# Nanobody replacements against D,D-heptose 1,7-bisphosphate phosphatase

The target was D,D-heptose 1,7-bisphosphate phosphatase from unclassified candidate division Zixibacteria.

Target sequence: MKAKAVFLDRDGTLIQERGHISVLGQVKFIKGAYTALRKLQNLGFKLIIVSNQSGVARGILTETEVQKVNRYILSELEKRAIKINRIYYCPHHPEYGNQRYLRNCTCRKPGSGMVKQAQKRLNLSAKNSYVIGDKMTDIELAKNIKGKGILVLTGYGKRELSRLNSRRGRPDFVARNLLQAVKWIASNAK

Starting nanobody, numbered sequentially like the target: QVQLVESGGGPVEAGGSLRLSCAASGRTSSIGTMAWFRQAPGKEREFLSVLILHVGFISIADSVKGRFTMSRDPAKITVYLQMNGLKPEDTAVYYCAASRGPYGGWFNRPKGYDDWGQGTQVTVSS

Folding the sequences together gives this model.
Amino acid sequence: MKAKAVFLDRDGTLIQERGHISVLGQVKFIKGAYTALRKLQNLGFKLIIVSNQSGVARGILTETEVQKVNRYILSELEKRAIKINRIYYCPHHPEYGNQRYLRNCTCRKPGSGMVKQAQKRLNLSAKNSYVIGDKMTDIELAKNIKGKGILVLTGYGKRELSRLNSRRGRPDFVARNLLQAVKWIASNAK
Amino acid sequence: QVQLVESGGGPVEAGGSLRLSCAASGRTSSIGTMAWFRQAPGKEREFLSVLILHVGFISIADSVKGRFTMSRDPAKITVYLQMNGLKPEDTAVYYCAASRGPYGGWFNRPKGYDDWGQGTQVTVSS
């Protein structure tokens, strides 16, 4: 039996949006994030973080800096008995970067490469999976994997919702924040 | 079933103001989204504003931003459209619309809404 999953955006969804986060002092969890993640865990979901970190391609961040921030996030969550099953990030950009990072990859959201990697490693089903994020690229990702997409109004969510158009699809749910998104998932989960 | 009743329309001089209201009745607990549209003679319905109830999100169409605002009565399912600086081109029938569920589908399209009021006429004279 394949496991069910929630794919979480990092910036603007789990932690406050700060542009390109490079130091640990910039990490602030969104209000209610711990409660939300604990609730998902108690419902039996695998928790996977998937983020675009194009600041690496742009030369604003290093992968080492991204990895340090991600490890800090994991550590803070583990102190509160929350296990993130995997973290993935995409350092590429199709138009910017040096030879290492300038590329048309499959991992940059709304591409499904990070999700496919998690699905293989953790034996996940796209069916009954959710994507939660503050940008329409997260909603498009959900559509591409045939899961359900939830747009949160933290981070860039309000701006993204104001620009919604029919060509990109639409969210299955709009939530004030991660906690409200998870409450909606709970009302739909079996 | 949701019934929507608009009020507050009528004649107004250019530069004037009107406040439209839309009272919802029936199974109002099912309403997730409420919106204002208008329809000028010979034109399609134009989106003006939306309220997504469960998140308190309000968006105003660019064409009327700065002149029109949307609000609600916290005690009941009634929404308002405050219209300031009215121009002859604002002359139209103004409609309130509601959709069931959490956000009402396509916020800026008439087909995203399940229930409509009969409309209220606004006529702006020069």

All structures and binding outcomes below were computed, not measured.

## CDR3 and the target stretch from Leu161 to Val174

Round 1 checked F107Y in silico, and it looked like a binder upgrade. Phe107 in the nanobody's CDR3 had packed against target Leu161 and Leu164. Tyrosine kept both contacts and added a hydrogen bond to the Leu161 backbone. The gain probably came from the hydroxyl, which supplied a polar anchor without sacrificing the ring. This variant became the current lead.

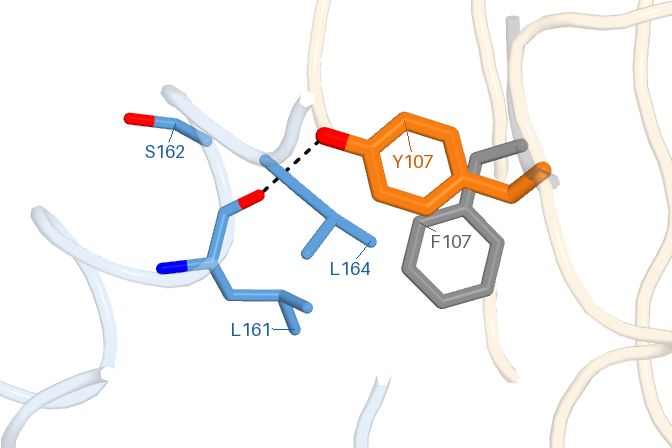
F107Y near target Leu161, Ser162 and Leu164, with the old side chain gray, the new one orange and target residues blue. These views use one predicted model apiece and draw its polar contacts as dashes; the text follows the consensus of the predictions, so the two can differ.

The round 2 variant, Y103S with Y107Q, was predicted to bind less strongly than the current lead. CDR3 Tyr103 had rested on target Pro171 and Val174, whereas serine only grazed that stretch. Gln107 lay against target Arg170, giving up the hydrogen bond and both leucine contacts. Either lost ring could have been responsible, and neither replacement was kept.

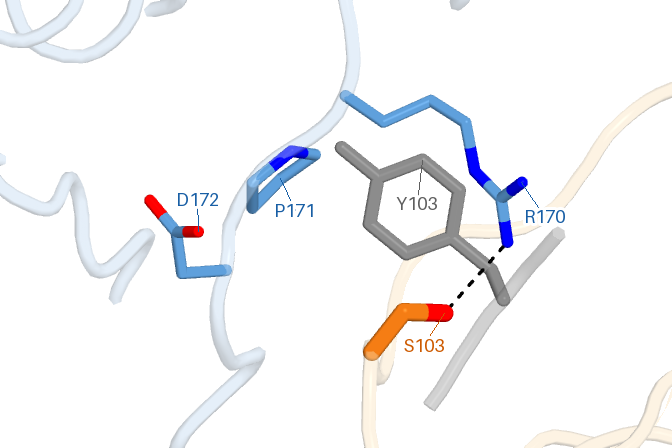
Y103S near target Arg170, Pro171 and Asp172, with the old binder laid onto the new pose.

In round 3 of the computational screen, W106M with R109Q was predicted to leave binding about unchanged. At CDR3 position 106, methionine covered target Leu164, Asn165, Ser166 and Arg170 as tryptophan had, missing only Gly169. Binder Arg109 had merely brushed target Ser166, and glutamine made no steady contact. A flexible nonpolar chain seemed an adequate substitute for the indole, but the current lead stayed.

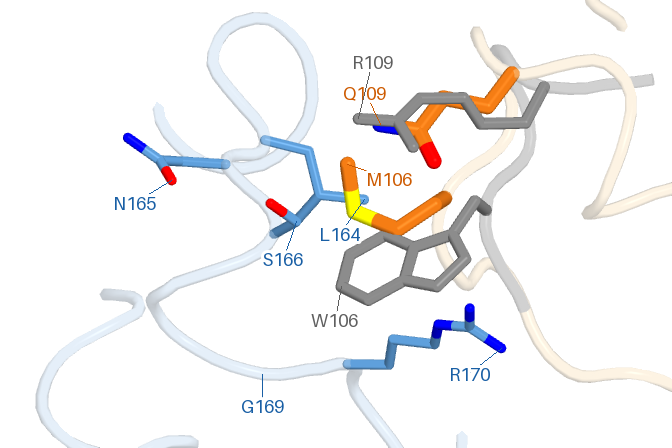
W106M and R109Q with target Leu164, Asn165, Ser166, Gly169 and Arg170.

## Both loops along the target's helix and strand

Round 4 made S59L, and predicted recognition of the target continued essentially unaltered. CDR2 Ser59 had scarcely reached Ser162 on the target helix, while leucine packed against it. Extra contact with a small polar residue apparently offered little by itself, and the replacement was not adopted here.

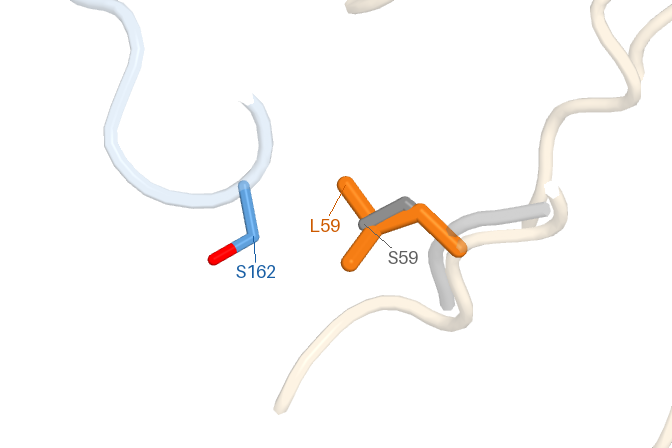
S59L beside target Ser162.

Round 5 combined H54Y, V55D, W106Q and Y107T, and the variant performed far worse than the current lead in the predictions. In CDR2, His54 had packed on target Phe173 and hydrogen-bonded to the Val174 backbone, while Val55 sat against target Leu153, Val174, Ala175 and Arg176. The variant could not be docked reliably, so its contacts were unknown. Placing a charge in a largely nonpolar site and removing two CDR3 rings were both plausible costs.

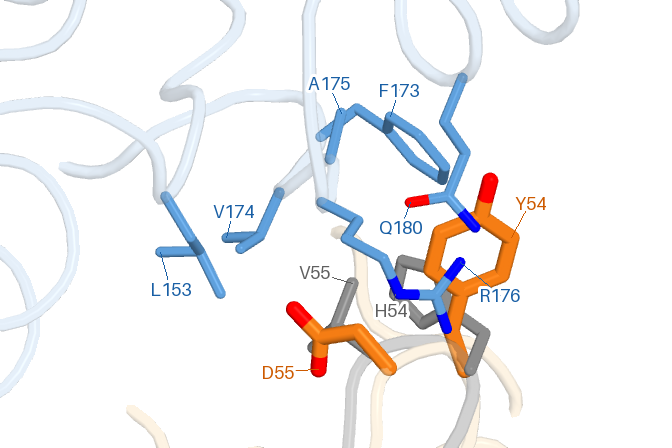
V55D and H54Y laid onto the earlier design's pose, near target Leu153, Phe173, Val174, Ala175 and Arg176.

Round 6 checked Y103V with G105P in silico, and the pair looked like a major downgrade. Binder Tyr103 had contacted target Pro171 and Val174, and Gly105 had lightly touched target Arg170. No trustworthy complex emerged. Proline restricts the backbone and may have distorted CDR3, although its effect was not separated from the loss of the tyrosine.

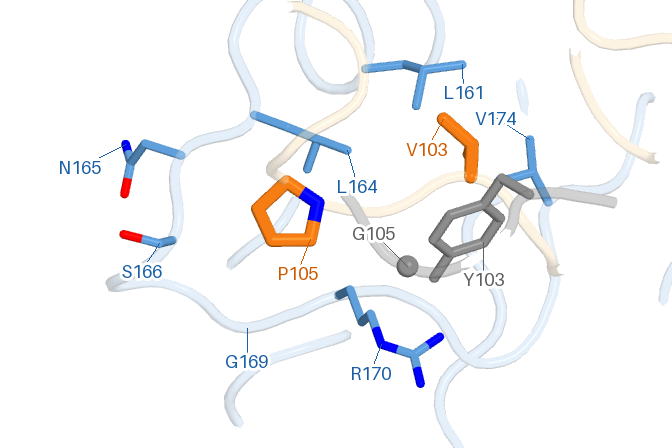
Y103V and G105P with target residues including Leu164, Arg170 and Val174.

The round 7 variant, carrying F57M, Y103W, Y107I and R109F, was expected to bind far less strongly. CDR2 Phe57 had lain across target Leu153, Lys158, Leu161 and Ser162, and isoleucine at binder position 107 had no hydroxyl to offer the target backbone. The model found no dependable placement, so no single culprit could be identified. Hydrophobic character alone evidently did not ensure a fit.

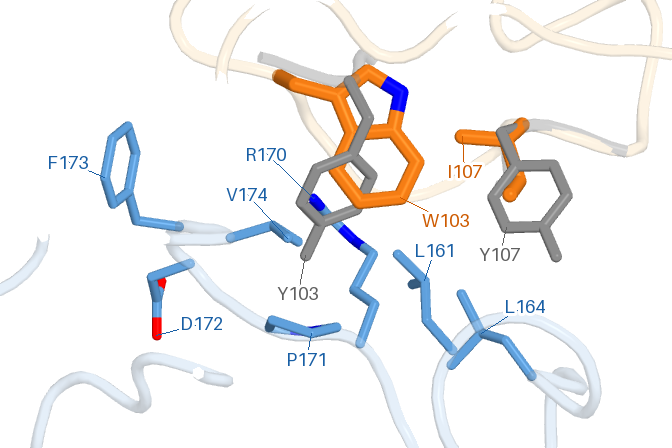
Y103W and Y107I laid onto the earlier design's pose, near target Leu161, Leu164, Pro171, Phe173 and Val174.

In round 8, G105A with Y107F was predicted to weaken binding. Binder Ala105 lost glycine's faint contact with target Arg170. Phe107 still touched target Leu161 but lacked the hydrogen bond and the Leu164 contact. This mirrored round 1 and supported a role for the hydroxyl, though the alanine may also have contributed. The current lead still carried only F107Y.

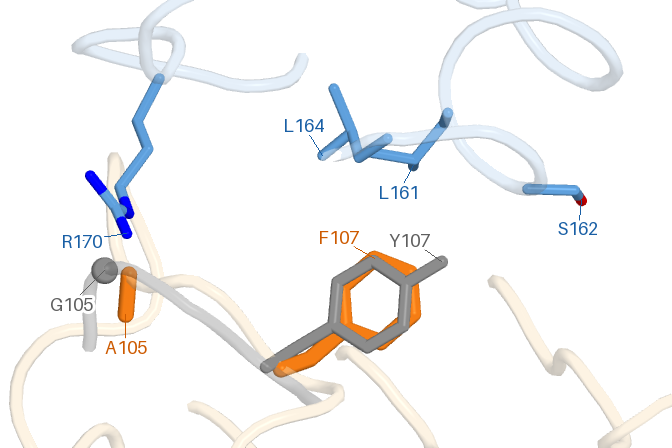
Y107F and G105A with target Leu161, Ser162, Leu164 and Arg170.

Round 9 made F57L, S59L, G105S and W106E together, and predicted recognition improved. In CDR2, Leu57 retained only target Lys158 from phenylalanine's broad footprint, while Leu59 now packed on both Leu161 and Ser162 of the target. In CDR3, Ser105 hydrogen-bonded through its backbone to target Arg170, and both packed on target Pro171 and bonded to its backbone. Glu106 traded tryptophan's wide contact for a salt bridge with Arg170.

Unchanged residues shifted too. Binder Asn108 gained a hydrogen bond to target Arg170, and binder Arg109 came close to that like charge. Binder Val55 lost its packing on target Val174, as did Tyr103, which also left target Pro171. The new polar network plausibly outweighed these losses, but no single replacement could be credited. All four entered the current lead.

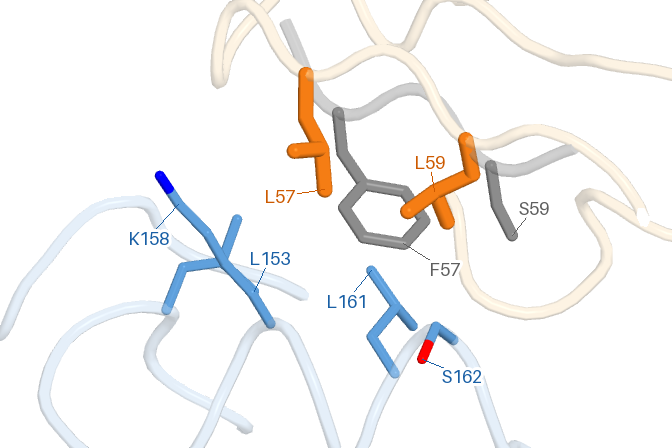
F57L and S59L with target Leu153, Lys158, Leu161 and Ser162.

With H54Y and L57D, the round 10 variant was computed to perform far worse than the current lead. Binder His54 had engaged target Phe173, Val174, Arg176 and Gln180, and Leu57 had packed on target Lys158. Aspartate might seem a natural partner for that lysine, yet no credible complex formed. Leucine may have suited the lysine's hydrocarbon stem, or tyrosine may have been too bulky at position 54, as was also possible in round 5.

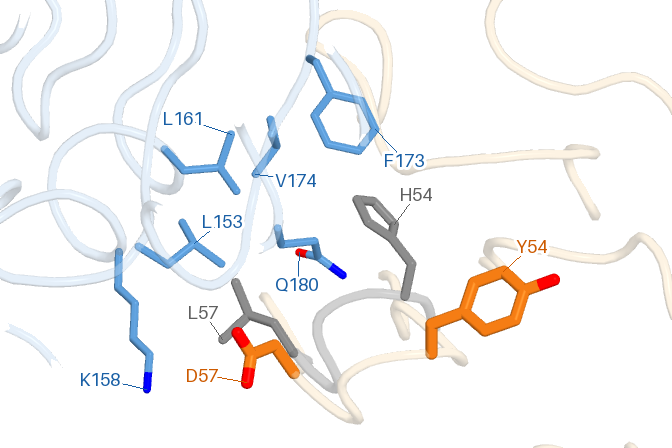
H54Y and L57D laid onto the earlier design's pose, near target Lys158, Phe173, Val174 and Gln180.

## The Arg170 loop and the adjoining strand

Round 11 checked S105D alone in silico, and it looked like a major downgrade. Binder Ser105 had been hydrogen-bonded to target Arg170 and the Pro171 backbone, whereas the aspartate variant had no reliable binding mode. A serine hydroxyl can donate a hydrogen bond to a backbone carbonyl, which a carboxylate would repel. That mismatch may have outweighed any attraction to the nearby arginine.

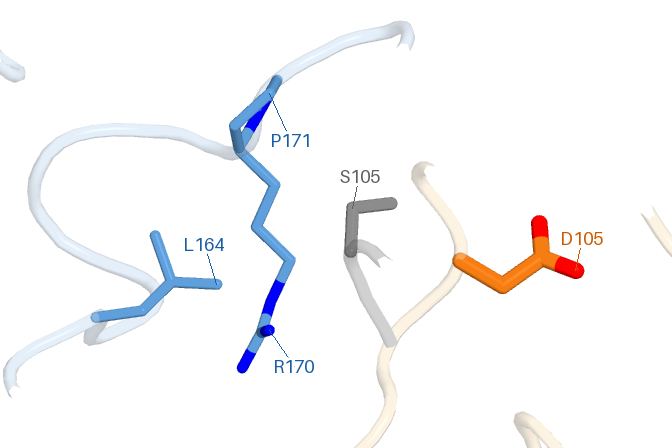
S105D laid onto the earlier design's pose, near target Leu164, Arg170 and Pro171.

The round 12 variant, P102Q with Y103T, was predicted to bind much more strongly. CDR3 Pro102 had packed on target Phe173, which glutamine only skimmed. Binder Tyr103 by then had just glancing contacts with target Asp172, Phe173 and Val174. Threonine packed on Phe173 and formed a backbone-to-backbone hydrogen bond with Val174.

Threonine favors extended conformations, and removing proline frees the backbone, so together they may have let CDR3 align with the target strand. Their contributions were not separated, and both joined the current lead.

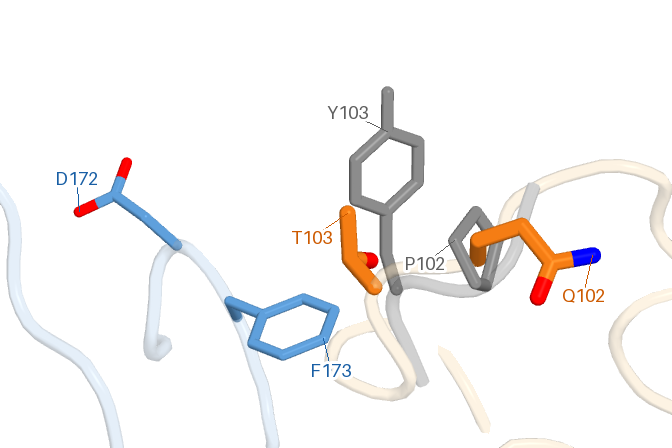
Y103T and P102Q with target Asp172 and Phe173.

In round 13, S105I with E106A was predicted to weaken binding severely. Binder Ile105 kept the backbone hydrogen bond to target Arg170 and packed on Arg170 and Pro171, but lost serine's bond to the Pro171 backbone. Ala106 could not form the salt bridge, and binder Asn108 also lost its hydrogen bond to Arg170. Added nonpolar contact apparently did not compensate for the dismantled polar network.

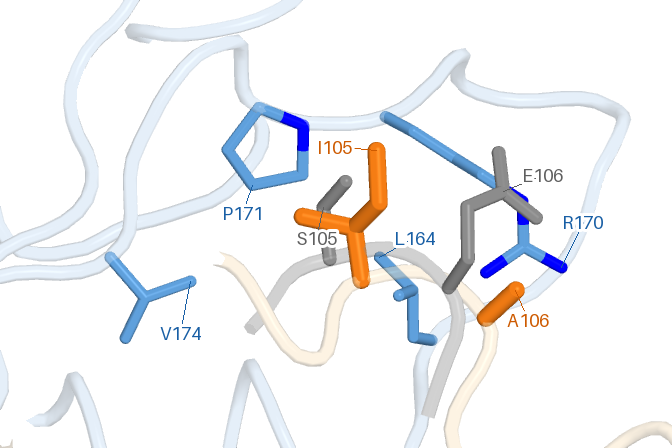
S105I and E106A with target Leu164, Arg170, Pro171 and Val174.

Round 14 made Y107K and N108S, and predicted recognition deteriorated sharply. Binder Tyr107 had packed on target Leu161 and Leu164 and bonded to the backbone of Leu161 and Ser162, while Asn108 held target Arg170. The variant could not be placed with confidence. Lysine likely suited neither the leucines nor the positive surroundings, and serine may have been too short to reach the arginine.

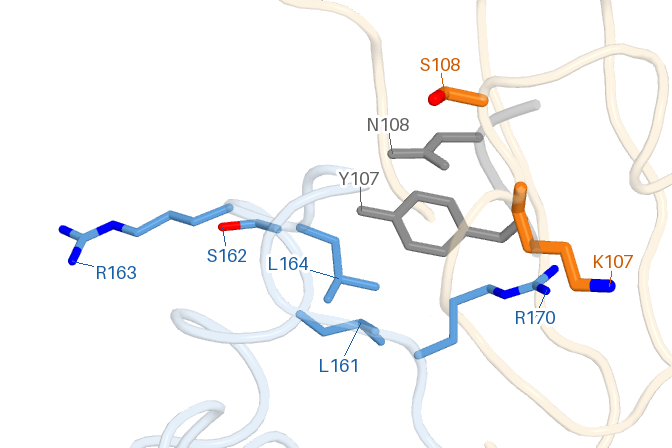
Y107K and N108S with target Leu161, Ser162, Arg163, Leu164 and Arg170.

Carrying N108D and R109H, the round 15 variant performed worse than the current lead in the predictions. Binder Asp108 turned asparagine's hydrogen bond with target Arg170 into a salt bridge. His109 hydrogen-bonded to the same residue, where binder Arg109 had packed despite sharing its charge. Both changes looked chemically favorable, so the contacts did not explain the decline.

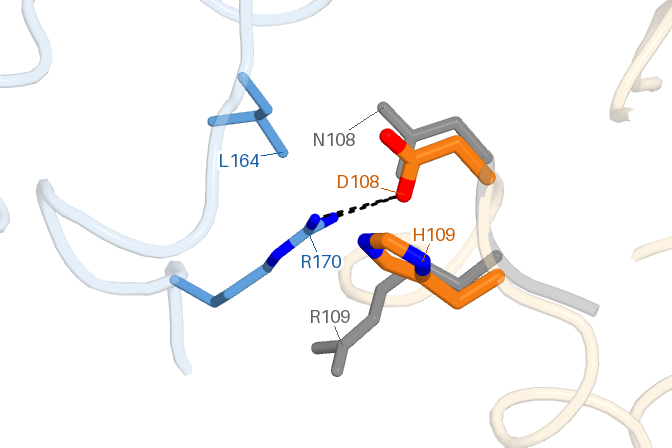
N108D and R109H with target Leu164 and Arg170.

## The interface rim and the contacts around Leu161 and Arg176

Round 16 checked G56D with G112D in silico, and the pair looked like an upgrade. Neither glycine had made steady contact with the target. CDR2 Asp56 just reached target Arg176, CDR3 Asp112 made no lasting contact, and the salt bridge from binder Glu106 to target Arg170 disappeared. The contacts therefore did not account for the gain. Long-range attraction to this basic surface or reduced loop flexibility were possible reasons. Both replacements went into the current lead.

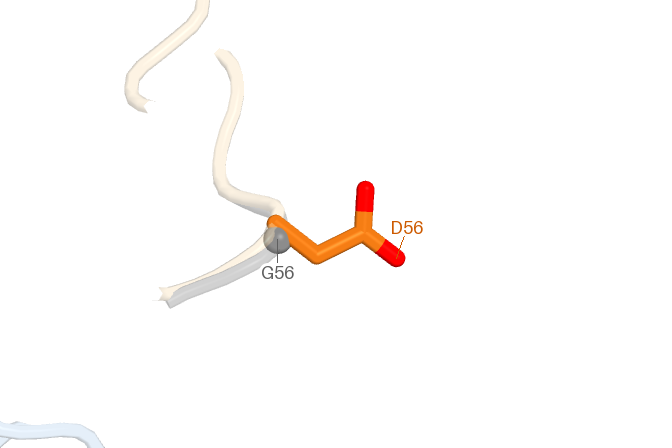
G56D, with no target residue close enough to be drawn.

The round 17 variant, Y107W with R109Q, was computed to bind less strongly. Binder Trp107 touched target Leu161 but lost tyrosine's hydrogen bond and its contact with target Leu164. Gln109 removed the like-charge pairing with target Arg170, along with most of the packing against it. A larger ring seemed a poor substitute for tyrosine, although either replacement could have mattered.

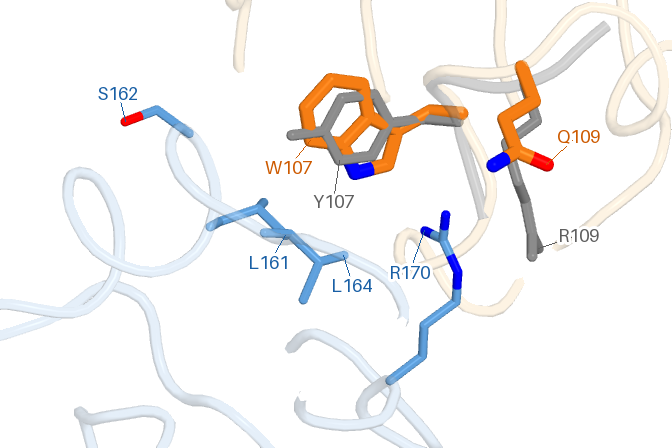
Y107W and R109Q with target Leu161, Ser162, Leu164 and Arg170.

In round 18, the combination of V55Q, L59Q, Q102W and T103M was predicted to weaken binding greatly. Binder Val55 had packed on target Leu153, Ala175 and Arg176, Leu59 on the target helix, and Thr103 had paired with the target Val174 backbone. No convincing complex was obtained. The glutamines made two nonpolar contacts polar, and the larger CDR3 side chains may have disturbed the strand pairing.

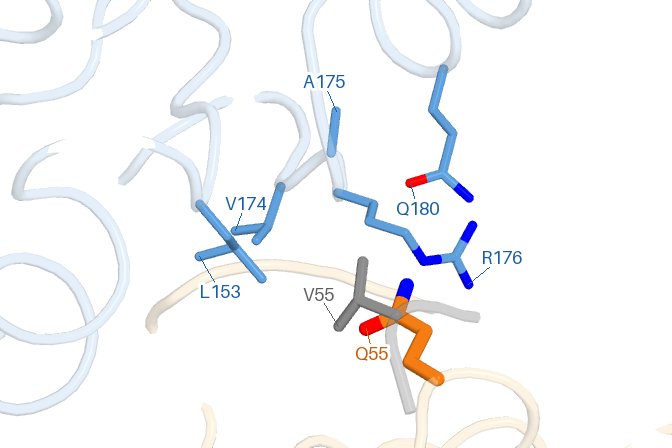
V55Q laid onto the earlier design's pose, near target Leu153, Val174, Ala175, Arg176 and Gln180.

## The whole interface

The best design came from round 16 and carried G56D, F57L, S59L, P102Q, Y103T, G105S, W106E, F107Y and G112D. It had a confidently modelled interface and was predicted to bind far better than the starting nanobody.

Final sequence: QVQLVESGGGPVEAGGSLRLSCAASGRTSSIGTMAWFRQAPGKEREFLSVLILHVDLILIADSVKGRFTMSRDPAKITVYLQMNGLKPEDTAVYYCAASRGQTGSEYNRPKDYDDWGQGTQVTVSS

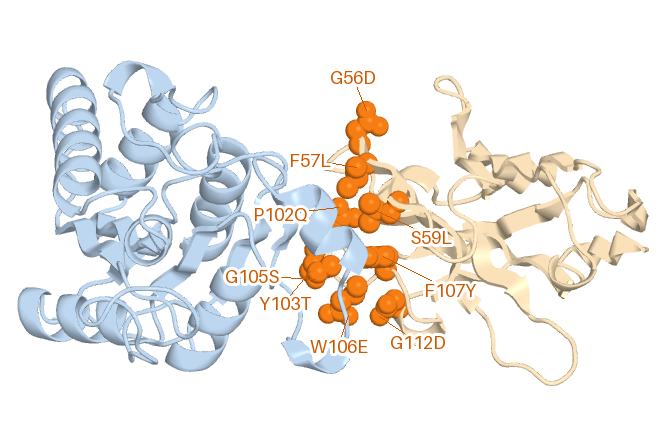
The final complex, with the target pale blue, the binder pale orange and side chains that differ from the start as orange spheres.

In CDR2, the predictions favored His54 against target Phe173 and the Val174 backbone, and nonpolar side chains at binder positions 55, 57 and 59. These covered target Leu153, Ala175 and the helix bearing Lys158, Leu161 and Ser162.

In CDR3, they favored hydrogen bonds to the target backbone: Thr103, alongside Gln102, pairing with target Val174; a small hydroxyl side chain at 105 for target Pro171; and tyrosine at 107, bonding to target Leu161 while covering it and Leu164. Binder Asn108 supplied a neutral partner for target Arg170, with Arg109 tolerated alongside. Acidic residues were accommodated at binder positions 56, 106 and 112, although none formed a salt bridge in the final model.

The clearest thing to avoid was aspartate at binder position 105. Variants that replaced Tyr107, enlarged His54, or put polar side chains at 55 or 57 were also all predicted to bind less well, though always with other replacements present. Overall, the predictions favored close packing and backbone hydrogen bonds over simply placing an acid beside each of the target's positive charges.